# Tuning a minibinder against a bacterial DUF3791 protein

The starting design was a minibinder of 63 residues, with a short N-terminal strand followed by a loop and two helices. Its target was a bacterial DUF3791 domain-containing protein. Every structure and effect on binding described here was computed rather than measured.

Target sequence: MKEKGYDVRMLYMVTTKETRHIKTLHDESATKIVKFIKRAIQKGQLRFLDCCFGEQEEYGLTIHANETYASVFIHDAIKQRTYDYCNKKYGNDMTEVLLFGYDFCKACLCEDKDILFDIIIYFFETGRVNEKYEWYETDLS

Starting binder sequence: SSKTLSPFEQKKNTLYYRVRMAFRGLFREAEKTGDKELADRIADLRHEVYLEIKKVIKELEKQ

Modelled complex:
Amino acid sequence: MKEKGYDVRMLYMVTTKETRHIKTLHDESATKIVKFIKRAIQKGQLRFLDCCFGEQEEYGLTIHANETYASVFIHDAIKQRTYDYCNKKYGNDMTEVLLFGYDFCKACLCEDKDILFDIIIYFFETGRVNEKYEWYETDLS
Amino acid sequence: SSKTLSPFEQKKNTLYYRVRMAFRGLFREAEKTGDKELADRIADLRHEVYLEIKKVIKELEKQ
């Protein structure tokens, strides 16, 4: 017997089509959407993911991507703090990369597809930043 | 939690965050009505605002 699915709402888009979905994930829906997102990541097709967690949408995950890089951004409105993925490989490389129409510094870009998927699933399960990885933190208050 | 971006990059990311949150709410409200054309226009407007903010940020960086 499966547990109840994730309680997130999301809008996502892959390469050739814009798909705007707002879904509350539940057991069966979570299985389908997780498989879809995993495939899109592995094929380099994910371009945008925006989802939130919590009744007041106080936690959010936003991804902009191309076939190689992904910017991963998480916000916590309760703590008034945001998190940008930190790629130690690039150090302080402030070279900008265009991801789905927006510029991001290379030091913030994830190029490991397994890490990207792990971050997304952890957020679906917890609504939180996965502290197993390193993040640039910004205080919004 | 071990690193911070430069003050300029933090300000840039905060501004983009504020824009994303504002339009996320508008987009979700439009989706609730079932008015797909309105939702598409809001998504287009979000993109336009982002592009204008990017221009402003680029000009400030030069100073």
């Amino acid at each position: 017997m499966k547990e109840k699915g994730y309680d997130v709402r999301m809008l996502y888009m892959v390469t050739t089509k814009e798909t705007r979905h707002i879904k509350t994930l539940h057991d069966e829906s979570a299985t389908k959407i997780v498989k879809f997102i995993k495939r899109a990541i592995q094929k380099g097709q994910l371009r945008f993911l925006d989802c939130c967690f919590g009744e007041q949408e106080e936690y959010g995950l936003t991804i902009h991507a191309n076939e190689t890089y992904a910017s991963v951004f998480i916000h916590d409105a309760i703590k008034q703090r945001t998190y940008d993925y930190c790629n130690k490989k690039y150090g302080n490389d402030m070279t900008e990369v265009l991801l789905f129409g927006y510029d991001f510094c290379k030091a913030c870009l994830c190029e490991d597809k397994d890490i990207l998927f792990d971050i997304i699933i952890y957020f679906f399960e917890t609504g939180r930043v996965n502290e197993k990885y390193e993040w640039y933190e910004t205080d919004l208050s | 939690s071990s690193k911070t971006l430069s003050p300029f990059e933090q300000k840039k990311n905060t501004l983009y965050y504020r824009v994303r949150m504002a339009f996320r709410g508008l987009f979700r409200e439009a989706e609730k009505t079932g008015d797909k054309e309105l939702a598409d226009r809001i998504a287009d407007l979000r993109h336009e605002v982002y592009l204008e903010i990017k221009k402003v940020i680029k000009e400030l960086e030069k100073q």

The binder's strand paired with the backbone of target Trp135 and Glu137. Its first helix lay across the target's strands, setting binder Tyr17, Arg20 and Met21 against a patch around target Phe73 and His75. Further along, binder Arg24 and Arg28 formed salt bridges with target Asp50 and Glu57, respectively. From the second helix, binder Arg46 and Tyr50 met target Phe48 and Tyr102, while binder Lys54 and Lys58 paired with target Asp103 and Glu96.

## Design 1: T4Y

T4Y left predicted affinity about the same, so the starting design remained the running best. At this position in the binder's strand, both threonine and tyrosine only grazed target Tyr136 and Glu137. The larger ring apparently found little surface to cover.

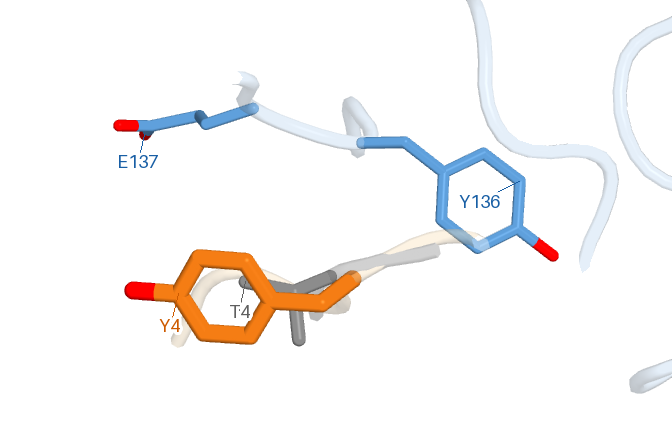
T4Y beside target Tyr136 and Glu137, with the old side chain in gray, the new one in orange and target residues in blue. Here and below, any dashes link polar atoms that lie close in one sampled model; the description keeps to bonds found in a majority of the models.

## Design 2: Y17K

With Y17K, predicted affinity hardly moved, and the change was not kept. In the first helix, tyrosine had rested against target Phe73, His75, Thr82 and Leu140. Lysine still touched Phe73, hydrogen-bonded to target Thr82 and Thr138, and formed a salt bridge with target Asp84. The binder also shifted, and its Asn13 lost a hydrogen bond to that aspartate, so gains and losses may have cancelled.

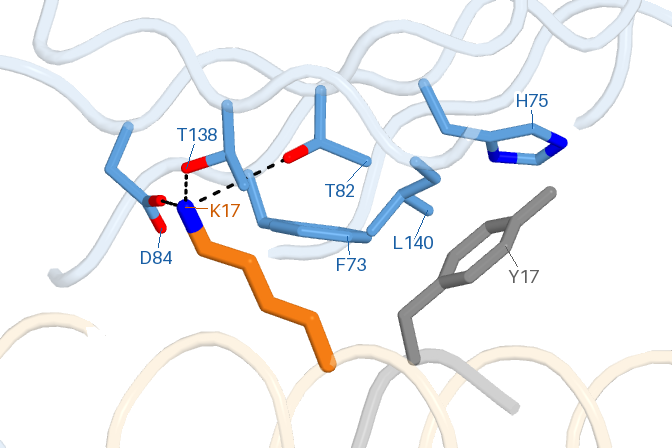
Y17K among target Phe73, His75, Thr82, Asp84, Thr138 and Leu140.

## Design 3: R20Y

R20Y made no clear difference to predicted affinity and was set aside. The first-helix arginine had lain against target Thr62 and Phe73. Tyrosine gave up Phe73 but hydrogen-bonded to target Asp50 and Thr62. New hydrogen bonds need not bring a net gain, since polar groups must shed water to form them.

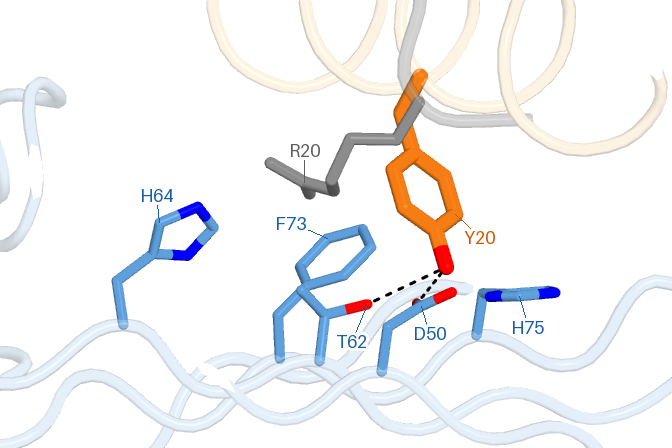
R20Y with target Asp50, Thr62, His64, Phe73 and His75.

## Design 4: A43T

After A43T, predicted affinity was essentially unchanged, and alanine stayed. This second-helix position had made no steady contact with the target. Threonine reached target Met13, but that contact seems to have been too modest to matter.

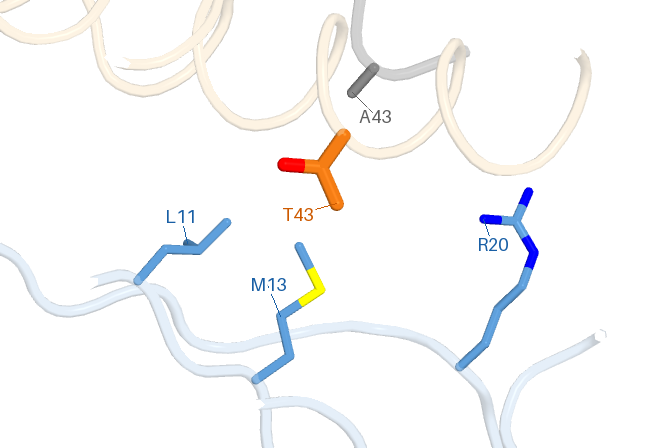
A43T near target Leu11, Met13 and Arg20.

## Design 5: S2F and V19W

Together, S2F and V19W increased predicted affinity and gave a new running best. In the binder's strand, Ser2 had only brushed target Glu134 and Trp135, whereas phenylalanine nestled among target Tyr83, Val129, Glu131, Trp135 and Glu137. In the first helix, binder Val19 had lacked a steady partner, but tryptophan reached target Tyr102.

Binder Ser1 also gained backbone hydrogen bonds with target Glu131 and Tyr133. Burial of the aromatic rings and longer strand pairing plausibly explain the gain, although neither change was tested alone.

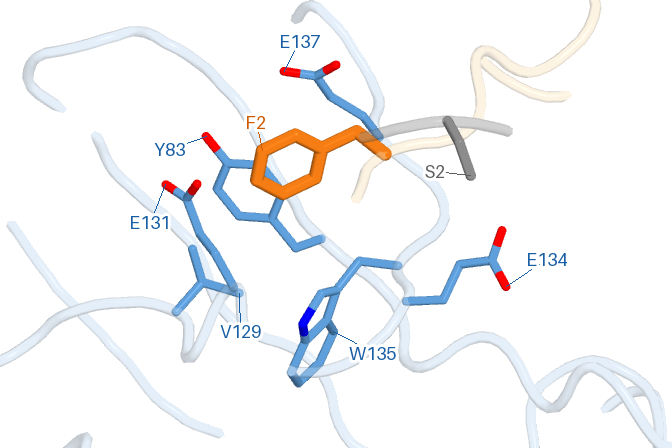
S2F with target Tyr83, Val129, Glu131, Glu134, Trp135 and Glu137.

## Design 6: K3E and Q10H

The pair K3E and Q10H decreased predicted affinity and was dropped. In the strand, binder Lys3 had formed a salt bridge with target Glu134. Glutamate paired with target Lys88 instead, but put a negative charge near Glu134 and lost a backbone hydrogen bond to target Glu137. In the first helix, histidine preserved glutamine's contacts with target Thr138 and Asp139. The strand change is therefore the likelier cause, though it was not isolated.

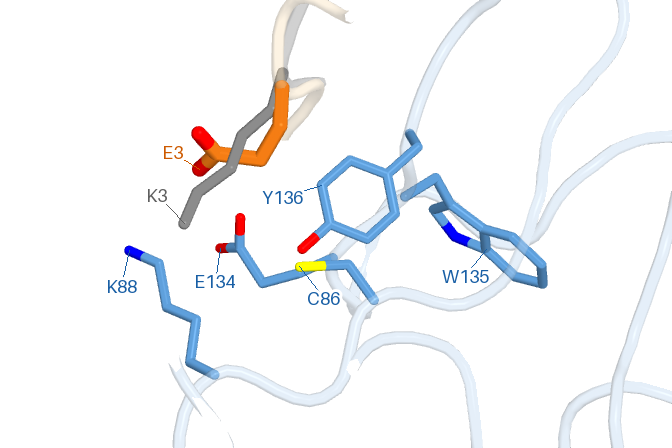
K3E beside target Cys86, Lys88, Glu134, Trp135 and Tyr136.

## Design 7: R18H

R18H increased predicted affinity and joined the running best. The first-helix arginine had only skimmed target Gln80 and Leu140, and histidine made no steady contact. Elsewhere, binder Arg46 settled against target Phe48, while binder Ser1 lost its backbone bond to target Glu131. These contacts do not clearly explain the gain.

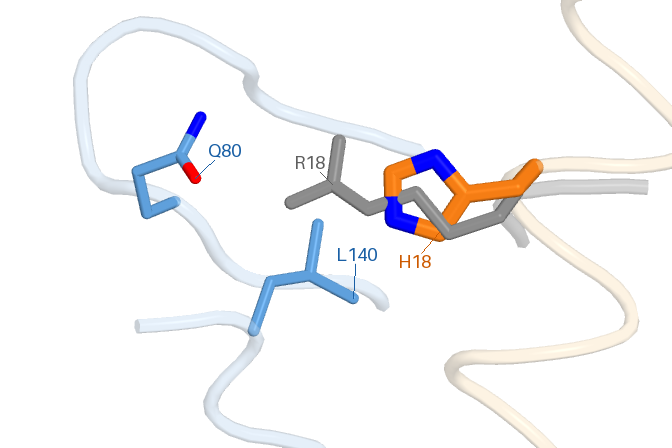
R18H near target Gln80 and Leu140.

## Design 8: E9M

With E9M, predicted affinity decreased, so glutamate was retained. Neither side chain made steady contact with the target from this site early in the first helix. Binder Arg46 lost a hydrogen bond to target His64, but how that related to the change was unclear.

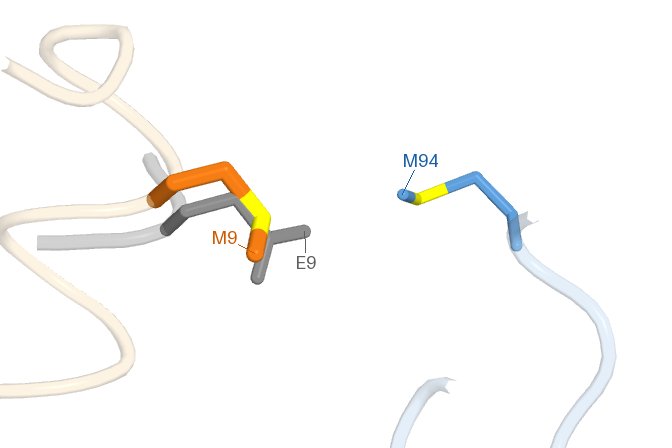
E9M near target Met94.

## Design 9: A22V and I53V

Combining A22V with I53V brought an increase in predicted affinity, and both were carried forward. Binder position 22 in the first helix and position 53 in the second had no steady target contacts before or after. The valines may have adjusted how the helices fitted together, but the interface offers no clear explanation, and neither can be credited alone.

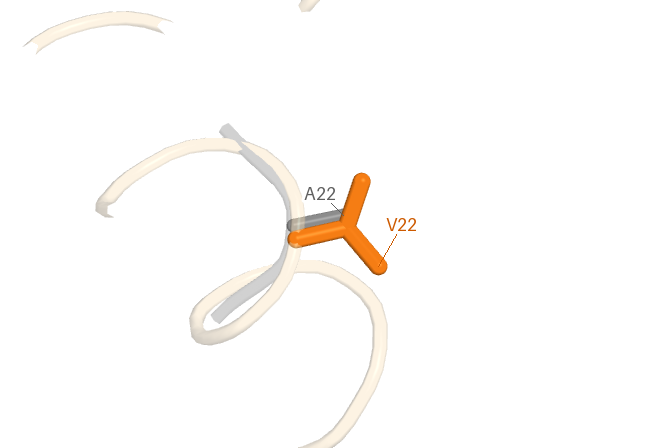
A22V, with no target residue close enough to be drawn.

## Design 10: F27I and R28E

F27I with R28E decreased predicted affinity sharply, and the running best stood. Late in the first helix, binder Phe27 had leaned on target Ile22, whereas isoleucine only grazed target Leu11 and Arg20. Binder Arg28 had formed salt bridges with target Asp7 and Glu57. Glutamate paired with target Arg9 but faced the like charge of Glu57.

Binder Glu31, Ala43 and Asp44 also lost contacts with the target loop spanning Arg20 to Thr24. Both the missing ring and the reversed charge may have loosened this end of the interface.

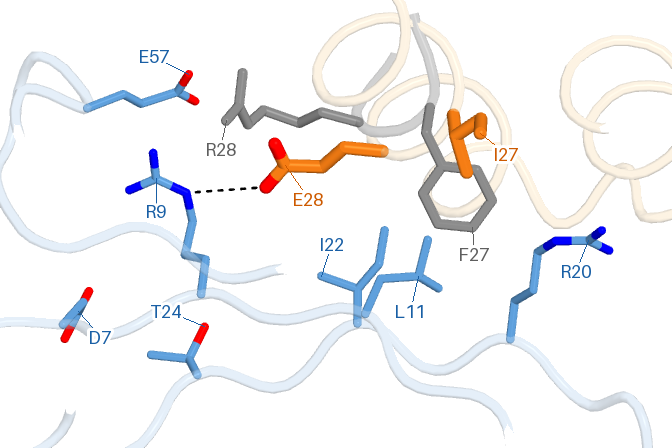
F27I and R28E with target Asp7, Arg9, Leu11, Arg20, Ile22, Thr24 and Glu57.

## Design 11: A43M

A43M increased predicted affinity, making this design the running best. Alanine by now touched target Ile22 from the second helix. Methionine kept that contact and extended to target Phe48, while binder Lys54 gained a salt bridge with target Glu96. A long, flexible, nonpolar side chain probably filled space beyond the reach of the shorter threonine, although that had been tried in an earlier background.

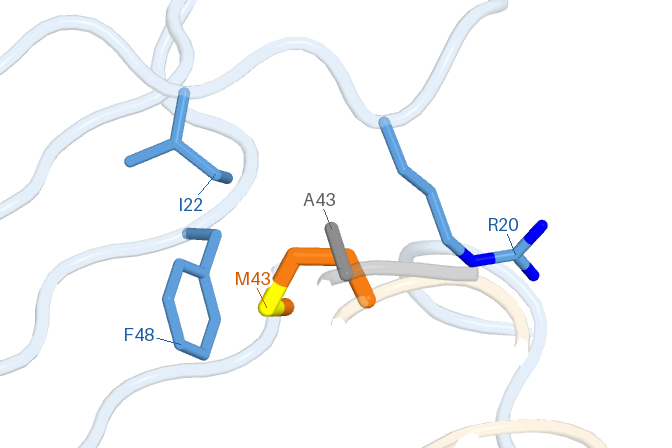
A43M beside target Arg20, Ile22 and Phe48.

## Design 12: S1G and M43A

When S1G was paired with M43A, predicted affinity decreased, and neither was kept. At the strand's tip, glycine preserved serine's backbone bonds to target Tyr133 and Trp135. Alanine lost target Phe48, and the salt bridges from binder Lys3 to target Glu134 and binder Lys54 to target Glu96 disappeared. The result fits methionine's earlier benefit, though glycine's flexibility may also have contributed.

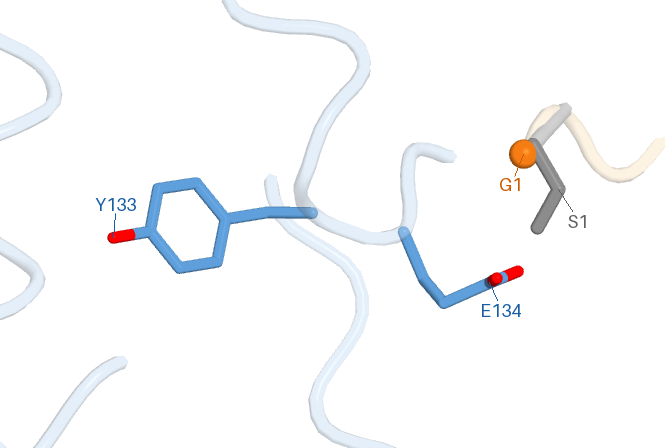
S1G beside target Tyr133 and Glu134.

## Design 13: R24F and E31V

R24F and E31V produced a large decrease in predicted affinity and were discarded. In the first helix, binder Arg24 had formed a salt bridge with target Asp50 and a hydrogen bond to the backbone of target Cys51. Phenylalanine lay against target Asp50 and Cys52 but could supply neither bond.

Binder Glu31 had hydrogen-bonded to target Thr24, while valine touched target Met10 and Lys23 instead. Covering an aspartate while removing its charged partner was probably costly, but the two changes cannot be separated.

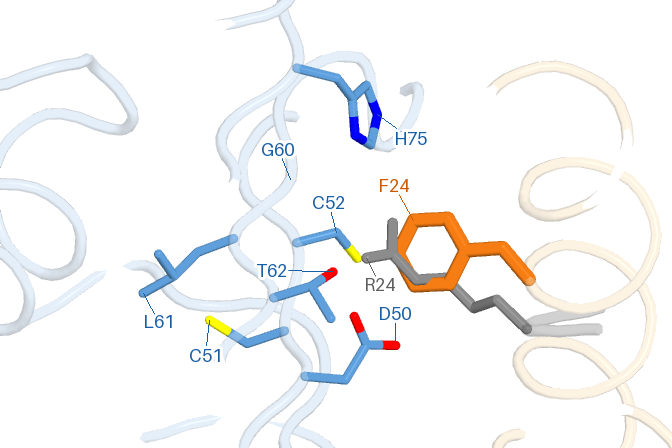
R24F with target residues including Asp50, Cys51 and Cys52.

## Design 14: Y17F

Y17F held predicted affinity roughly level and was not adopted. Phenylalanine reproduced tyrosine's contacts with target Phe73, His75, Thr82 and Leu140, suggesting that the hydroxyl added little at this first-helix site.

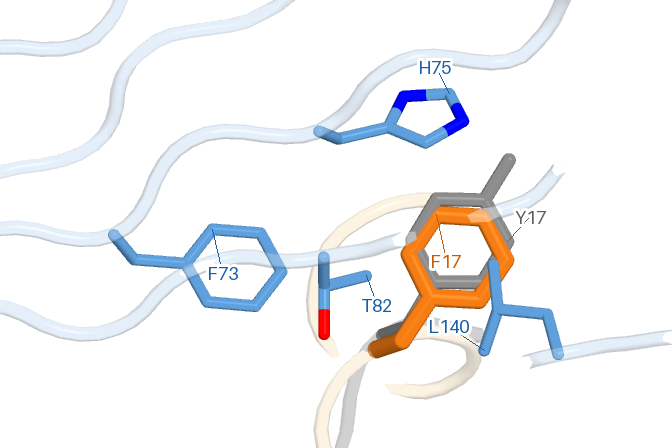
Y17F among target Phe73, His75, Thr82 and Leu140.

## Design 15: R28K

Following R28K, predicted affinity stayed much the same, so arginine remained. Lysine preserved the salt bridge from the first helix to target Glu57, while trading contact with target Met10 for the like-charged target Arg9. A positive charge may matter more here than the exact side chain carrying it.

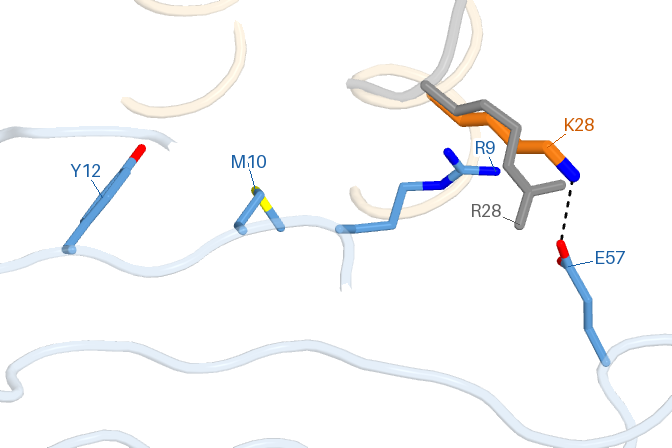
R28K near target Arg9, Met10, Tyr12 and Glu57.

## Design 16: S1R and Y17A

S1R plus Y17A decreased predicted affinity, leaving the running best in place. At the strand's tip, arginine kept the backbone pairing with target Trp135 but lost that with Tyr133. In the first helix, alanine retained target Phe73 but no longer reached His75, Thr82 or Leu140. Since lysine and phenylalanine had been tolerated, binder position 17 may need reach more than aromaticity, although S1R could also account for the loss.

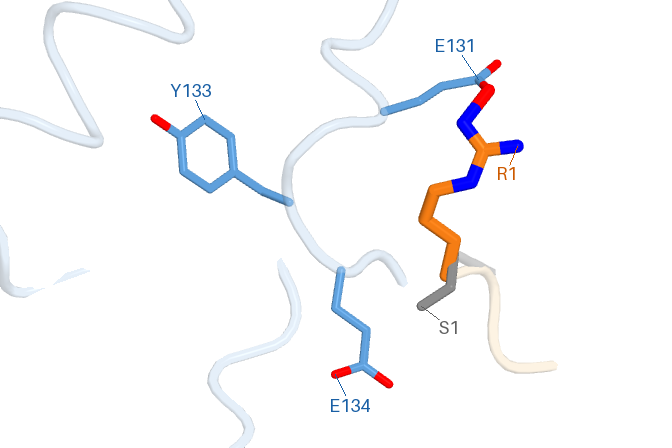
S1R beside target Glu131, Tyr133 and Glu134.

## Design 17: K3V

K3V had little effect on predicted affinity and was not carried forward. Valine lost lysine's contact with target Cys86 and its salt bridge to target Glu134, yet still touched target Tyr136 and paired with the backbone of Trp135 and Glu137. The salt bridge thus appeared dispensable, perhaps because valine suits strands well. Any cost of the earlier glutamate more likely came from repulsion or disturbed pairing.

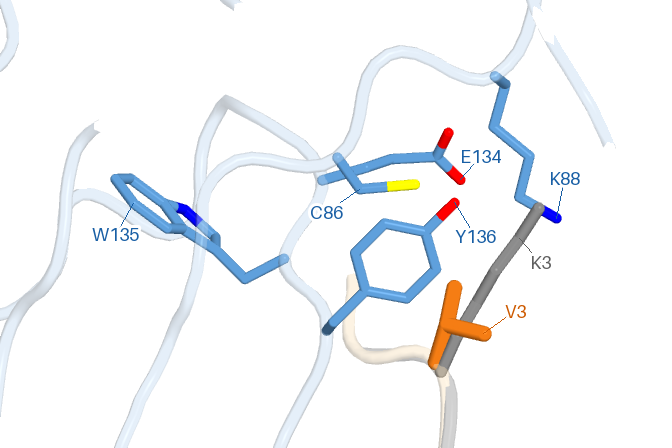
K3V with target Cys86, Lys88, Glu134, Trp135 and Tyr136.

## The overall best design

Design 11 was the best overall, carrying S2F, R18H, V19W, A22V, A43M and I53V. Its predicted affinity was far higher than that of the starting design, and its interface was modelled with confidence.

Final binder sequence: SFKTLSPFEQKKNTLYYHWRMVFRGLFREAEKTGDKELADRIMDLRHEVYLEVKKVIKELEKQ

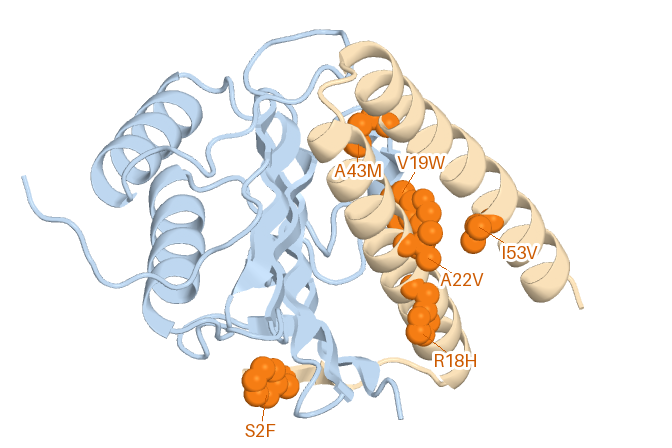
The final complex, with the target in pale blue, the binder in pale orange and side chains that differ from the start as orange spheres.

## What this target wants from a binder

The predictions favored an N-terminal strand paired with the target backbone from Tyr133 to Glu137, supported by large nonpolar side chains. Binder Phe2, near target Tyr83 and Trp135, and binder Trp19, against target Tyr102, helped as a pair. Binder Met43 helped by itself, spanning target Ile22 and Phe48. Binder His18 and the Val22 and Val53 pair were also favored, despite having no steady target contacts.

Along the first helix, the predictions supported a long or aromatic side chain at binder position 17 and a positive charge at 28, facing target Glu57. Evidence from paired changes further favored keeping binder Arg24 at target Asp50, binder Phe27 at target Ile22 and binder Glu31 at target Thr24.

With the same caution about pairs, the predictions argued against glutamate at binder positions 3 and 28, alanine at 17, and nonpolar replacements at 24 and 31. Methionine at binder position 9 was disfavored on its own, for reasons the contacts left unresolved.